Researcher: A loop cysteine stands out in this site, which also spans helices and an extended strand. The target is a bacterial DUF1858 domain-containing protein, or possibly one domain of it.

Target sequence: MEQIKIQKDILIEDLVERYPDAIPWLSERGIVCLACGEPAWGTLEELARKKGIENIDELVNQLSEYLTKVAKGEIAKTQKKPEDTIYLEIKPDDEKDNNKRS

Starting minibinder, 76 residues: QILRYRLTIKRYFELIDEDGNDEYIFLVYDKDGNNYYLNYIVYKDGRRRAYLYVRKKDGRRYFYRSDEVRLRWVKQ

This is the structural model for those sequences.
Amino acid sequence: MEQIKIQKDILIEDLVERYPDAIPWLSERGIVCLACGEPAWGTLEELARKKGIENIDELVNQLSEYLTKVAKGEIAKTQKKPEDTIYLEIKPDDEKDNNKRS
Amino acid sequence: QILRYRLTIKRYFELIDEDGNDEYIFLVYDKDGNNYYLNYIVYKDGRRRAYLYVRKKDGRRYFYRSDEVRLRWVKQ
Repeated sequence: MEQIKIQKDILIEDLVERYPDAIPWLSERGIVCLACGEPAWGTLEELARKKGIENIDELVNQLSEYLTKVAKGEIAKTQKKPEDTIYLEIKPDDEKDNNKRS
Repeated sequence: QILRYRLTIKRYFELIDEDGNDEYIFLVYDKDGNNYYLNYIVYKDGRRRAYLYVRKKDGRRYFYRSDEVRLRWVKQ
């Protein structure tokens, strides 16, 4: 029997890597974990506070319950596209990248 | 220069962002263990923009954005 306990001081980058199903759940509650492709800086508590969430402990408990149900297969809310591969071609606008060549 | 990637989908989400635009999030990885976060946004006026965040296995991070993106899904 597996139970997930999310700590309010978890870094968003770690949260989305370990528990990607948190992304849509938090989005429905006004908490955006990925902004312009980048994981939000800081902890879940810090991000929730910026969005005006007053009862962060309750939010974290609800998230933990949700993620636990997903892990047990009781909720099939997030879908992985099995065996799918994408080809991505992107022409960077003016962003810094590590592939600068003279 | 054009960046090209062949990536395996780990998770895929369809969301509506705060401004009401359609947002497609791909959590993807390659064979070398690098993680990629792709946000593909379709604005109400039909414009499209992609943001790509790359977290290398060794911790290096790169960020790219473009309104010139080609995305092709390959089944099997």

How are the binder's mutations judged?

Modeller: Every structure and effect on binding here is computed, not measured. Each step is compared with the reference, the best design so far.

Researcher: The first step is E23W. The binder's Glu23, in strand 2, only grazes target Leu34.

Modeller: The mutation is predicted to be neutral and is not kept. Trp23 reaches target Val32, but binder Ile25 loses target Leu34, so the changes may cancel.

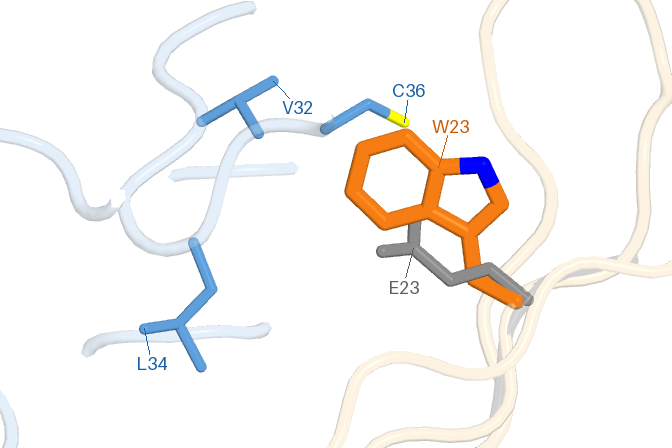
E23W beside target Val32, Leu34 and Cys36, with the old side chain gray, the new one orange and target residues blue. Throughout, dashed lines are the polar contacts of just the one model drawn; the text goes by what most predictions agree on, which may be fewer bonds.

Researcher: What about Y12E with F13I, in strand 1? Tyr12 rests on target Lys81, and Phe13 on target Pro20, Ile23, Pro24 and Thr78.

Modeller: The pair ranks worse. Glu12 just brushes target Gln79, and Ile13 retains only Ile23 and Pro24. Lost aromatic packing is a plausible cause, at either position.

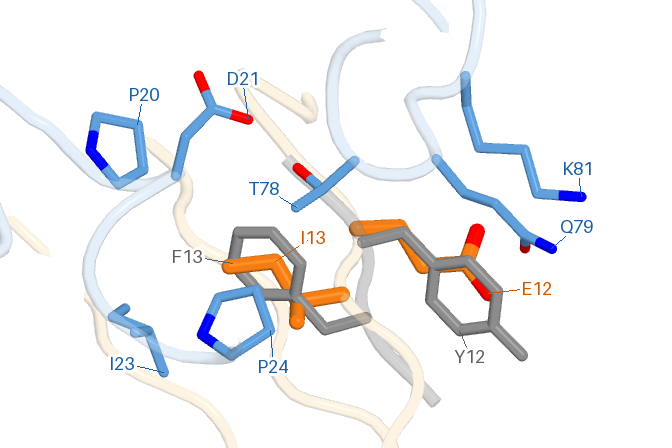
Y12E and F13I with target Pro20, Ile23, Pro24, Thr78 and Lys81.

Researcher: And Q1K? The terminal Gln1 lightly touches target Ile90, Lys91 and Pro92.

Modeller: The ranking hardly moves, so the reference stands. Lys1 makes the same glancing contacts, probably too faint to matter.

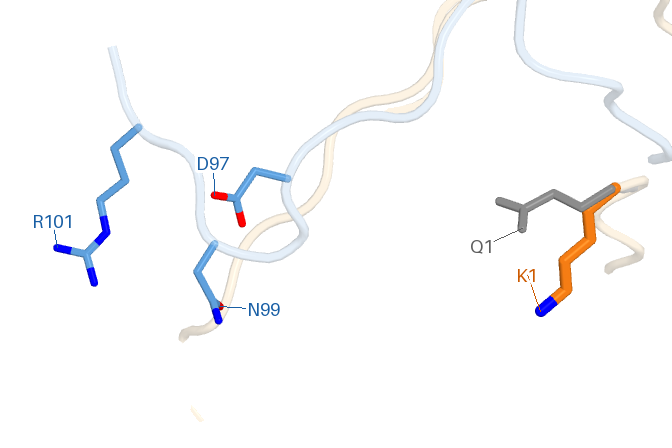
Q1K with target Asp97, Asn99 and Arg101.

Researcher: L52K changes a strand 4 leucine lying against target Leu88 and Ile90.

Modeller: Computed binding goes down sharply. The model cannot place this binder with confidence, so its contacts are unknown. A charge presumably suits that nonpolar patch poorly.

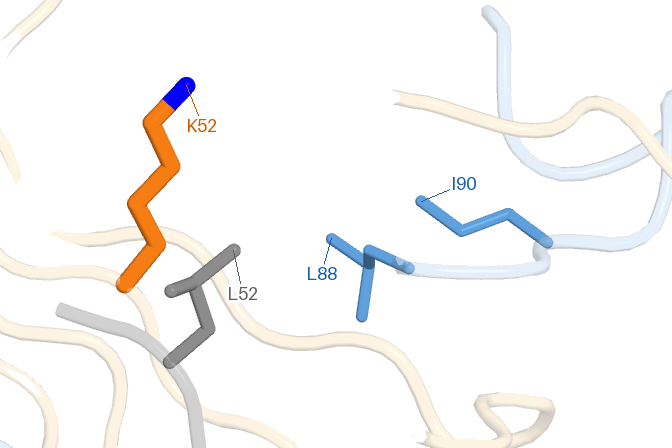
L52K with target Leu88 and Ile90.

Researcher: Next door, Tyr51 sits against target Cys36. What does Y51M do?

Modeller: It ranks lower. Met51 still meets the cysteine, while binder Arg65 loses its backbone hydrogen bond to target Asp93. A rigid ring may seat the binder better, though the local contacts don't explain the drop.

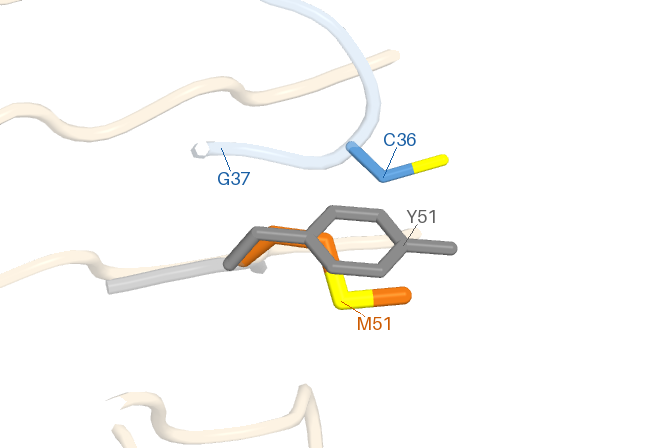
Y51M beside target Cys36 and Gly37.

Researcher: How about T8K with L52D? Thr8 skims target Asp84 and Thr85, and Leu52 covers target Leu88 and Ile90.

Modeller: By the model, this design is less likely to bind. Lys8 has no lasting contact, and Asp52 scarcely reaches target Gly37 and Leu88. Together with L52K, this suggests that position 52 disfavors either charge, although T8K may contribute.

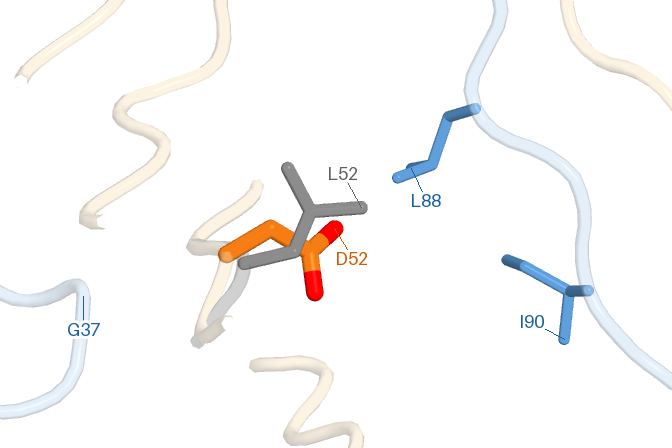
L52D near target Gly37, Leu88 and Ile90.

Researcher: Then L27E with Y37K. Leu27, in strand 2, contacts target Ile23, and Tyr37, in strand 3, contacts target Val16 and Leu34.

Modeller: The combination is predicted to be deleterious. Glu27 only grazes target Pro20, as Lys37 does target Val16. Charged side chains probably cover this hydrophobic surface badly, but their effects can't be separated.

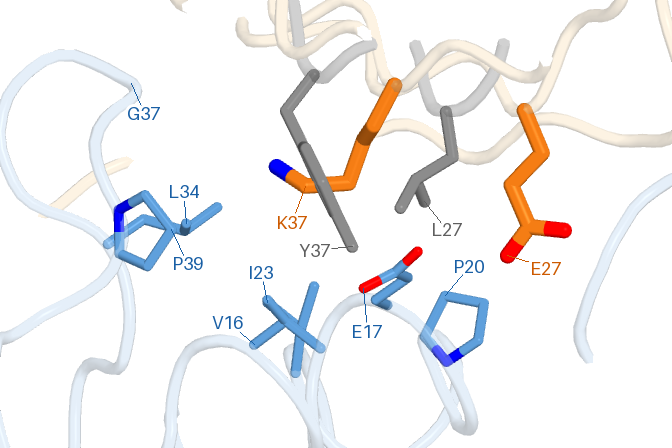
L27E and Y37K with target Val16, Pro20, Ile23 and Leu34.

Researcher: Y37V replaces that same tyrosine, along with W73E in strand 6, where Trp73 leans on target Lys81 and Ile86.

Modeller: The result ranks about level, and neither mutation is kept. Val37 barely reaches target Leu34. Glu73 forms a salt bridge with target Lys80 but sits near the like-charged target Asp84. Gains and losses may offset each other.

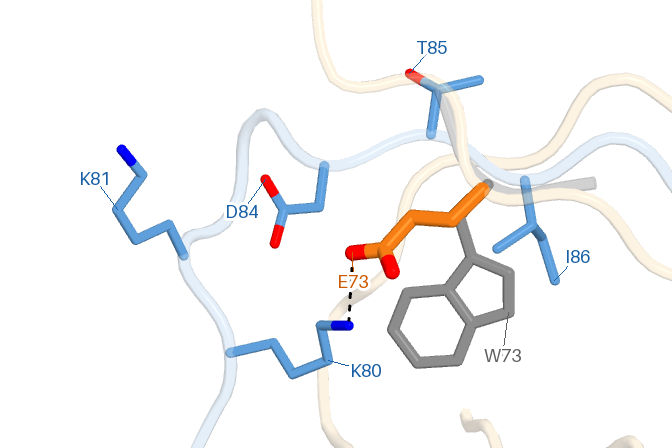
W73E with target Lys80, Lys81, Asp84 and Ile86.

Researcher: What of Y5F? Tyr5, in strand 1, pairs its backbone with target Leu88 and packs against it.

Modeller: This ranks better and becomes the reference. Phe5 keeps those interactions and also reaches target Ile90. Without the hydroxyl, the ring likely fits better among these aliphatic side chains.

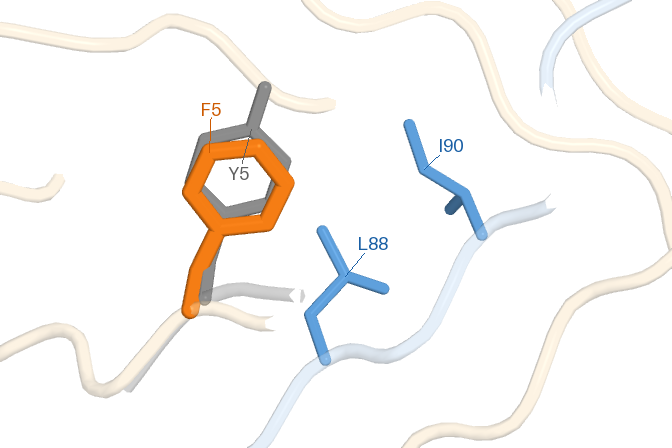
Y5F beside target Leu88 and Ile90.

Researcher: In the same strand come R4I and L15Y. Arg4 makes a salt bridge with target Glu89, and Leu15 rests on target Pro24.

Modeller: That design ranks far lower. Ile4 only brushes target Leu88 and Glu89, and Tyr15 finds no steady partner. The lost charge pair, the lost helix packing or both could be responsible.

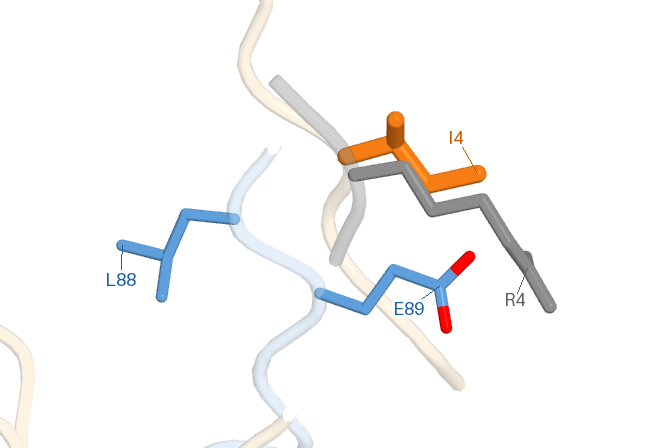
R4I beside target Leu88 and Glu89.

Researcher: And R6I with V69I? Arg6 lies across target Thr85 and Tyr87, while Val69, in strand 6, meets target Ile90.

Modeller: Computed binding is about unchanged, so the reference stays. Ile6 makes only light contact there, and Ile69 preserves the packing on Ile90. The arginine seems dispensable in this pairing.

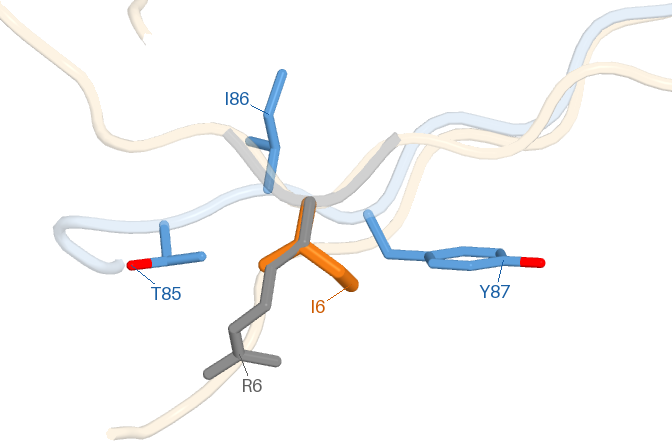
R6I with target Thr85, Ile86 and Tyr87.

Researcher: Next are E14Q and R65N. Glu14 has no stable target contact, and Arg65, in strand 5, bonds backbone to backbone with target Asp93.

Modeller: They are predicted to be neutral and aren't carried forward. Gln14 gains a backbone hydrogen bond to target Gln79. Asn65 keeps the Asp93 bond, which plausibly depends little on the side chain.

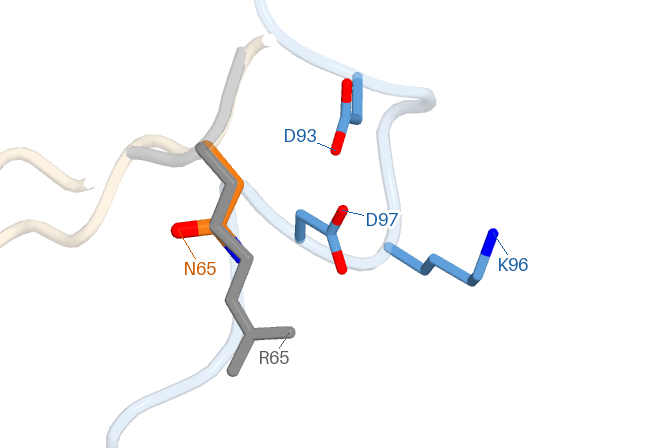
R65N with target Asp93, Lys96 and Asp97.

Researcher: What happens with F13Y and F26L? In this reference, Phe13 covers target Pro20, Asp21, Ile23 and Pro24, and Phe26, in strand 2, touches target Ile86.

Modeller: Computed binding goes down. Tyr13 hydrogen-bonds to Pro20 and Asp21 but leaves Ile23, while Leu26 still meets Ile86. The new bonds may not repay the cost of stripping water from a hydroxyl, or the smaller leucine may pack less well.

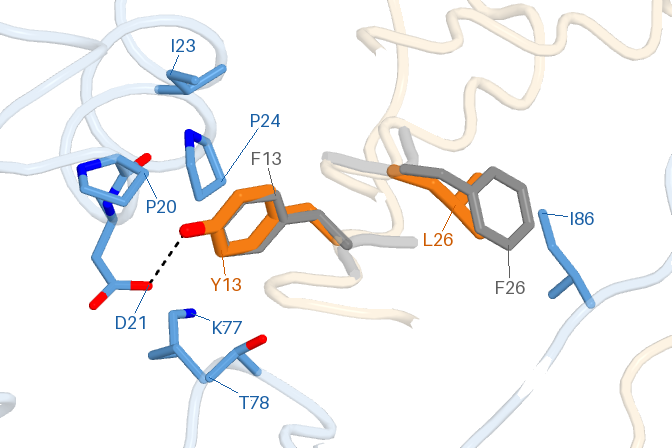
F13Y and F26L with target Pro20, Asp21, Ile23, Pro24 and Ile86.

Researcher: Now L27F with F63L. Leu27 contacts target Ile23, and Phe63, in strand 5, contacts target Cys36.

Modeller: The model finds this more likely to bind, and both mutations join Y5F in the reference. Phe27 spreads across target Val16, Pro20, Ile23 and Leu34, while Leu63 meets target Glu38. Fuller coverage of the hydrophobic patch is a likely reason, though neither mutation is tested alone.

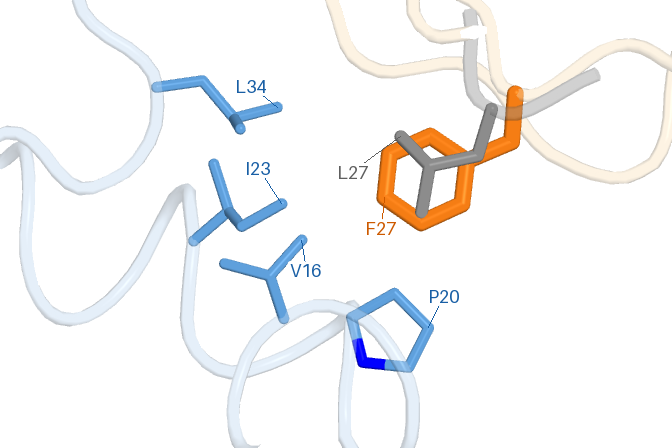
L27F with target Val16, Pro20, Ile23 and Leu34.

Researcher: How do Y37H and Y53W fare? Tyr37 now touches target Val16, Leu34 and Pro39, and Tyr53, in strand 4, lies along target Gly37, Glu38 and Pro39.

Modeller: They rank higher and enter the reference together. His37 keeps Leu34 and Pro39 and hydrogen-bonds to the backbone of target Gly37. Trp53 keeps Glu38 and Pro39 and extends to target Arg101. Either the polar ring or the broader one may suit this loop better.

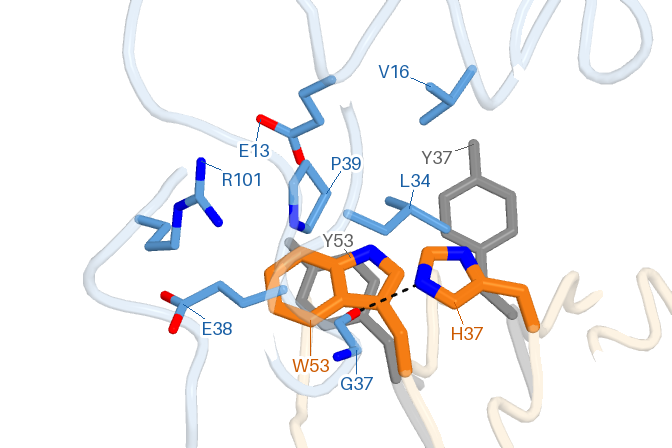
Y37H and Y53W with target Leu34, Gly37, Glu38, Pro39 and Arg101.

Researcher: What about E14H with N39T? Glu14 still lacks a steady partner, and Asn39, in strand 3, sits on target Gly37.

Modeller: The pair is predicted to be strongly deleterious. His14 makes no lasting contact, Thr39 hardly touches Gly37, and binder His37 loses target Leu34. These modest shifts don't readily explain so large a drop.

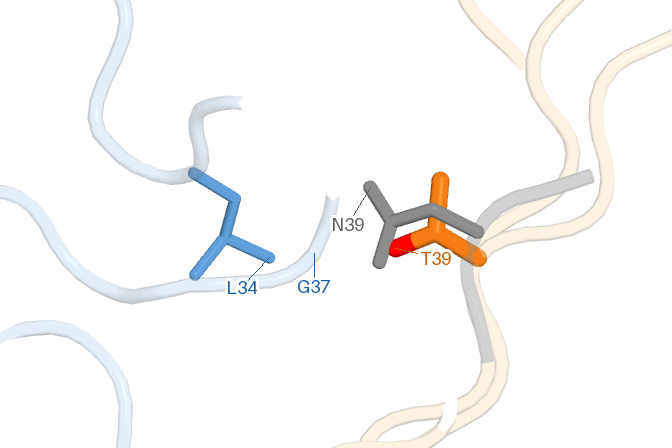
N39T beside target Leu34 and Gly37.

Researcher: And N39T with I41T? Asn39 again starts on target Gly37, while Ile41 has no consistent target contact.

Modeller: This ranks about the same, leaving the reference in place. Thr39 skims target Leu34 and Gly37, and Thr41 finds no regular partner. N39T is tolerated here, so the previous drop may stem from E14H or that particular combination.

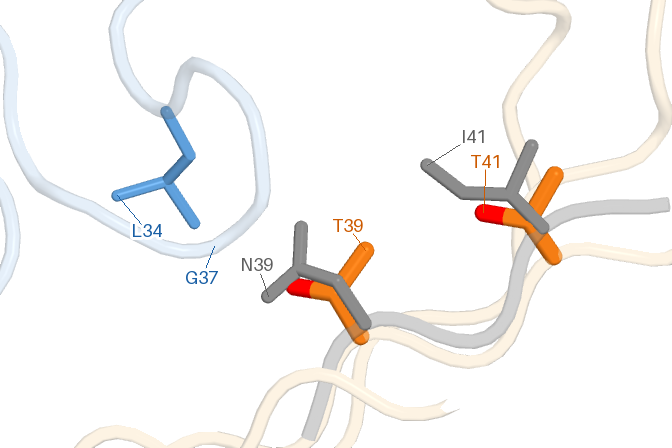
N39T and I41T with target Leu34 and Gly37.

Researcher: Which design is best overall?

Modeller: The one carrying Y5F, L27F, Y37H, Y53W and F63L. It ranks far better than the start, with a confidently predicted interface.

Final sequence: QILRFRLTIKRYFELIDEDGNDEYIFFVYDKDGNNYHLNYIVYKDGRRRAYLWVRKKDGRRYLYRSDEVRLRWVKQ

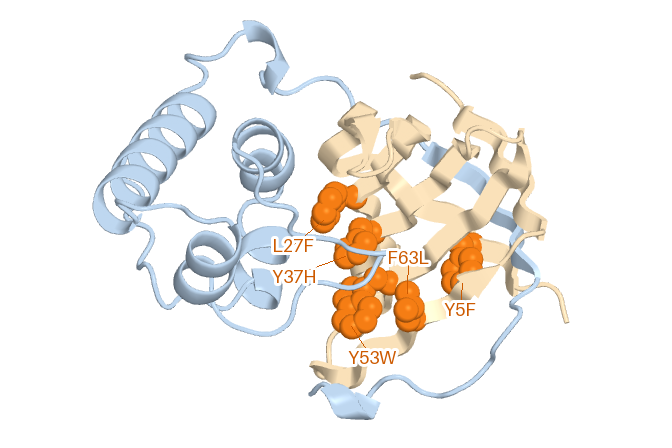
The final complex, with the target pale blue, the binder pale orange and side chains that differ from the start as orange spheres.

Researcher: So what does this target want from a binder?

Modeller: The predictions favor backbone pairing of binder strands 1 and 6 with the target stretch from Asp84 to Lys91. Along it, they favor nonpolar side chains at binder positions 5 and 52, by target Leu88 and Ile90, and probably Arg4 opposite target Glu89.

On the helical patch around target Pro20, Ile23 and Pro24, they favor binder Phe13, Phe27 and perhaps Leu15. Along the target's Cys36 loop, they favor the binder's rings His37, Tyr51 and Trp53. Apart from positions 5, 51 and 52, these preferences rest on paired mutations.

They argue against a charge at binder position 52 or methionine at 51 and, less directly, against charges at 27 and 37 or replacing Phe13.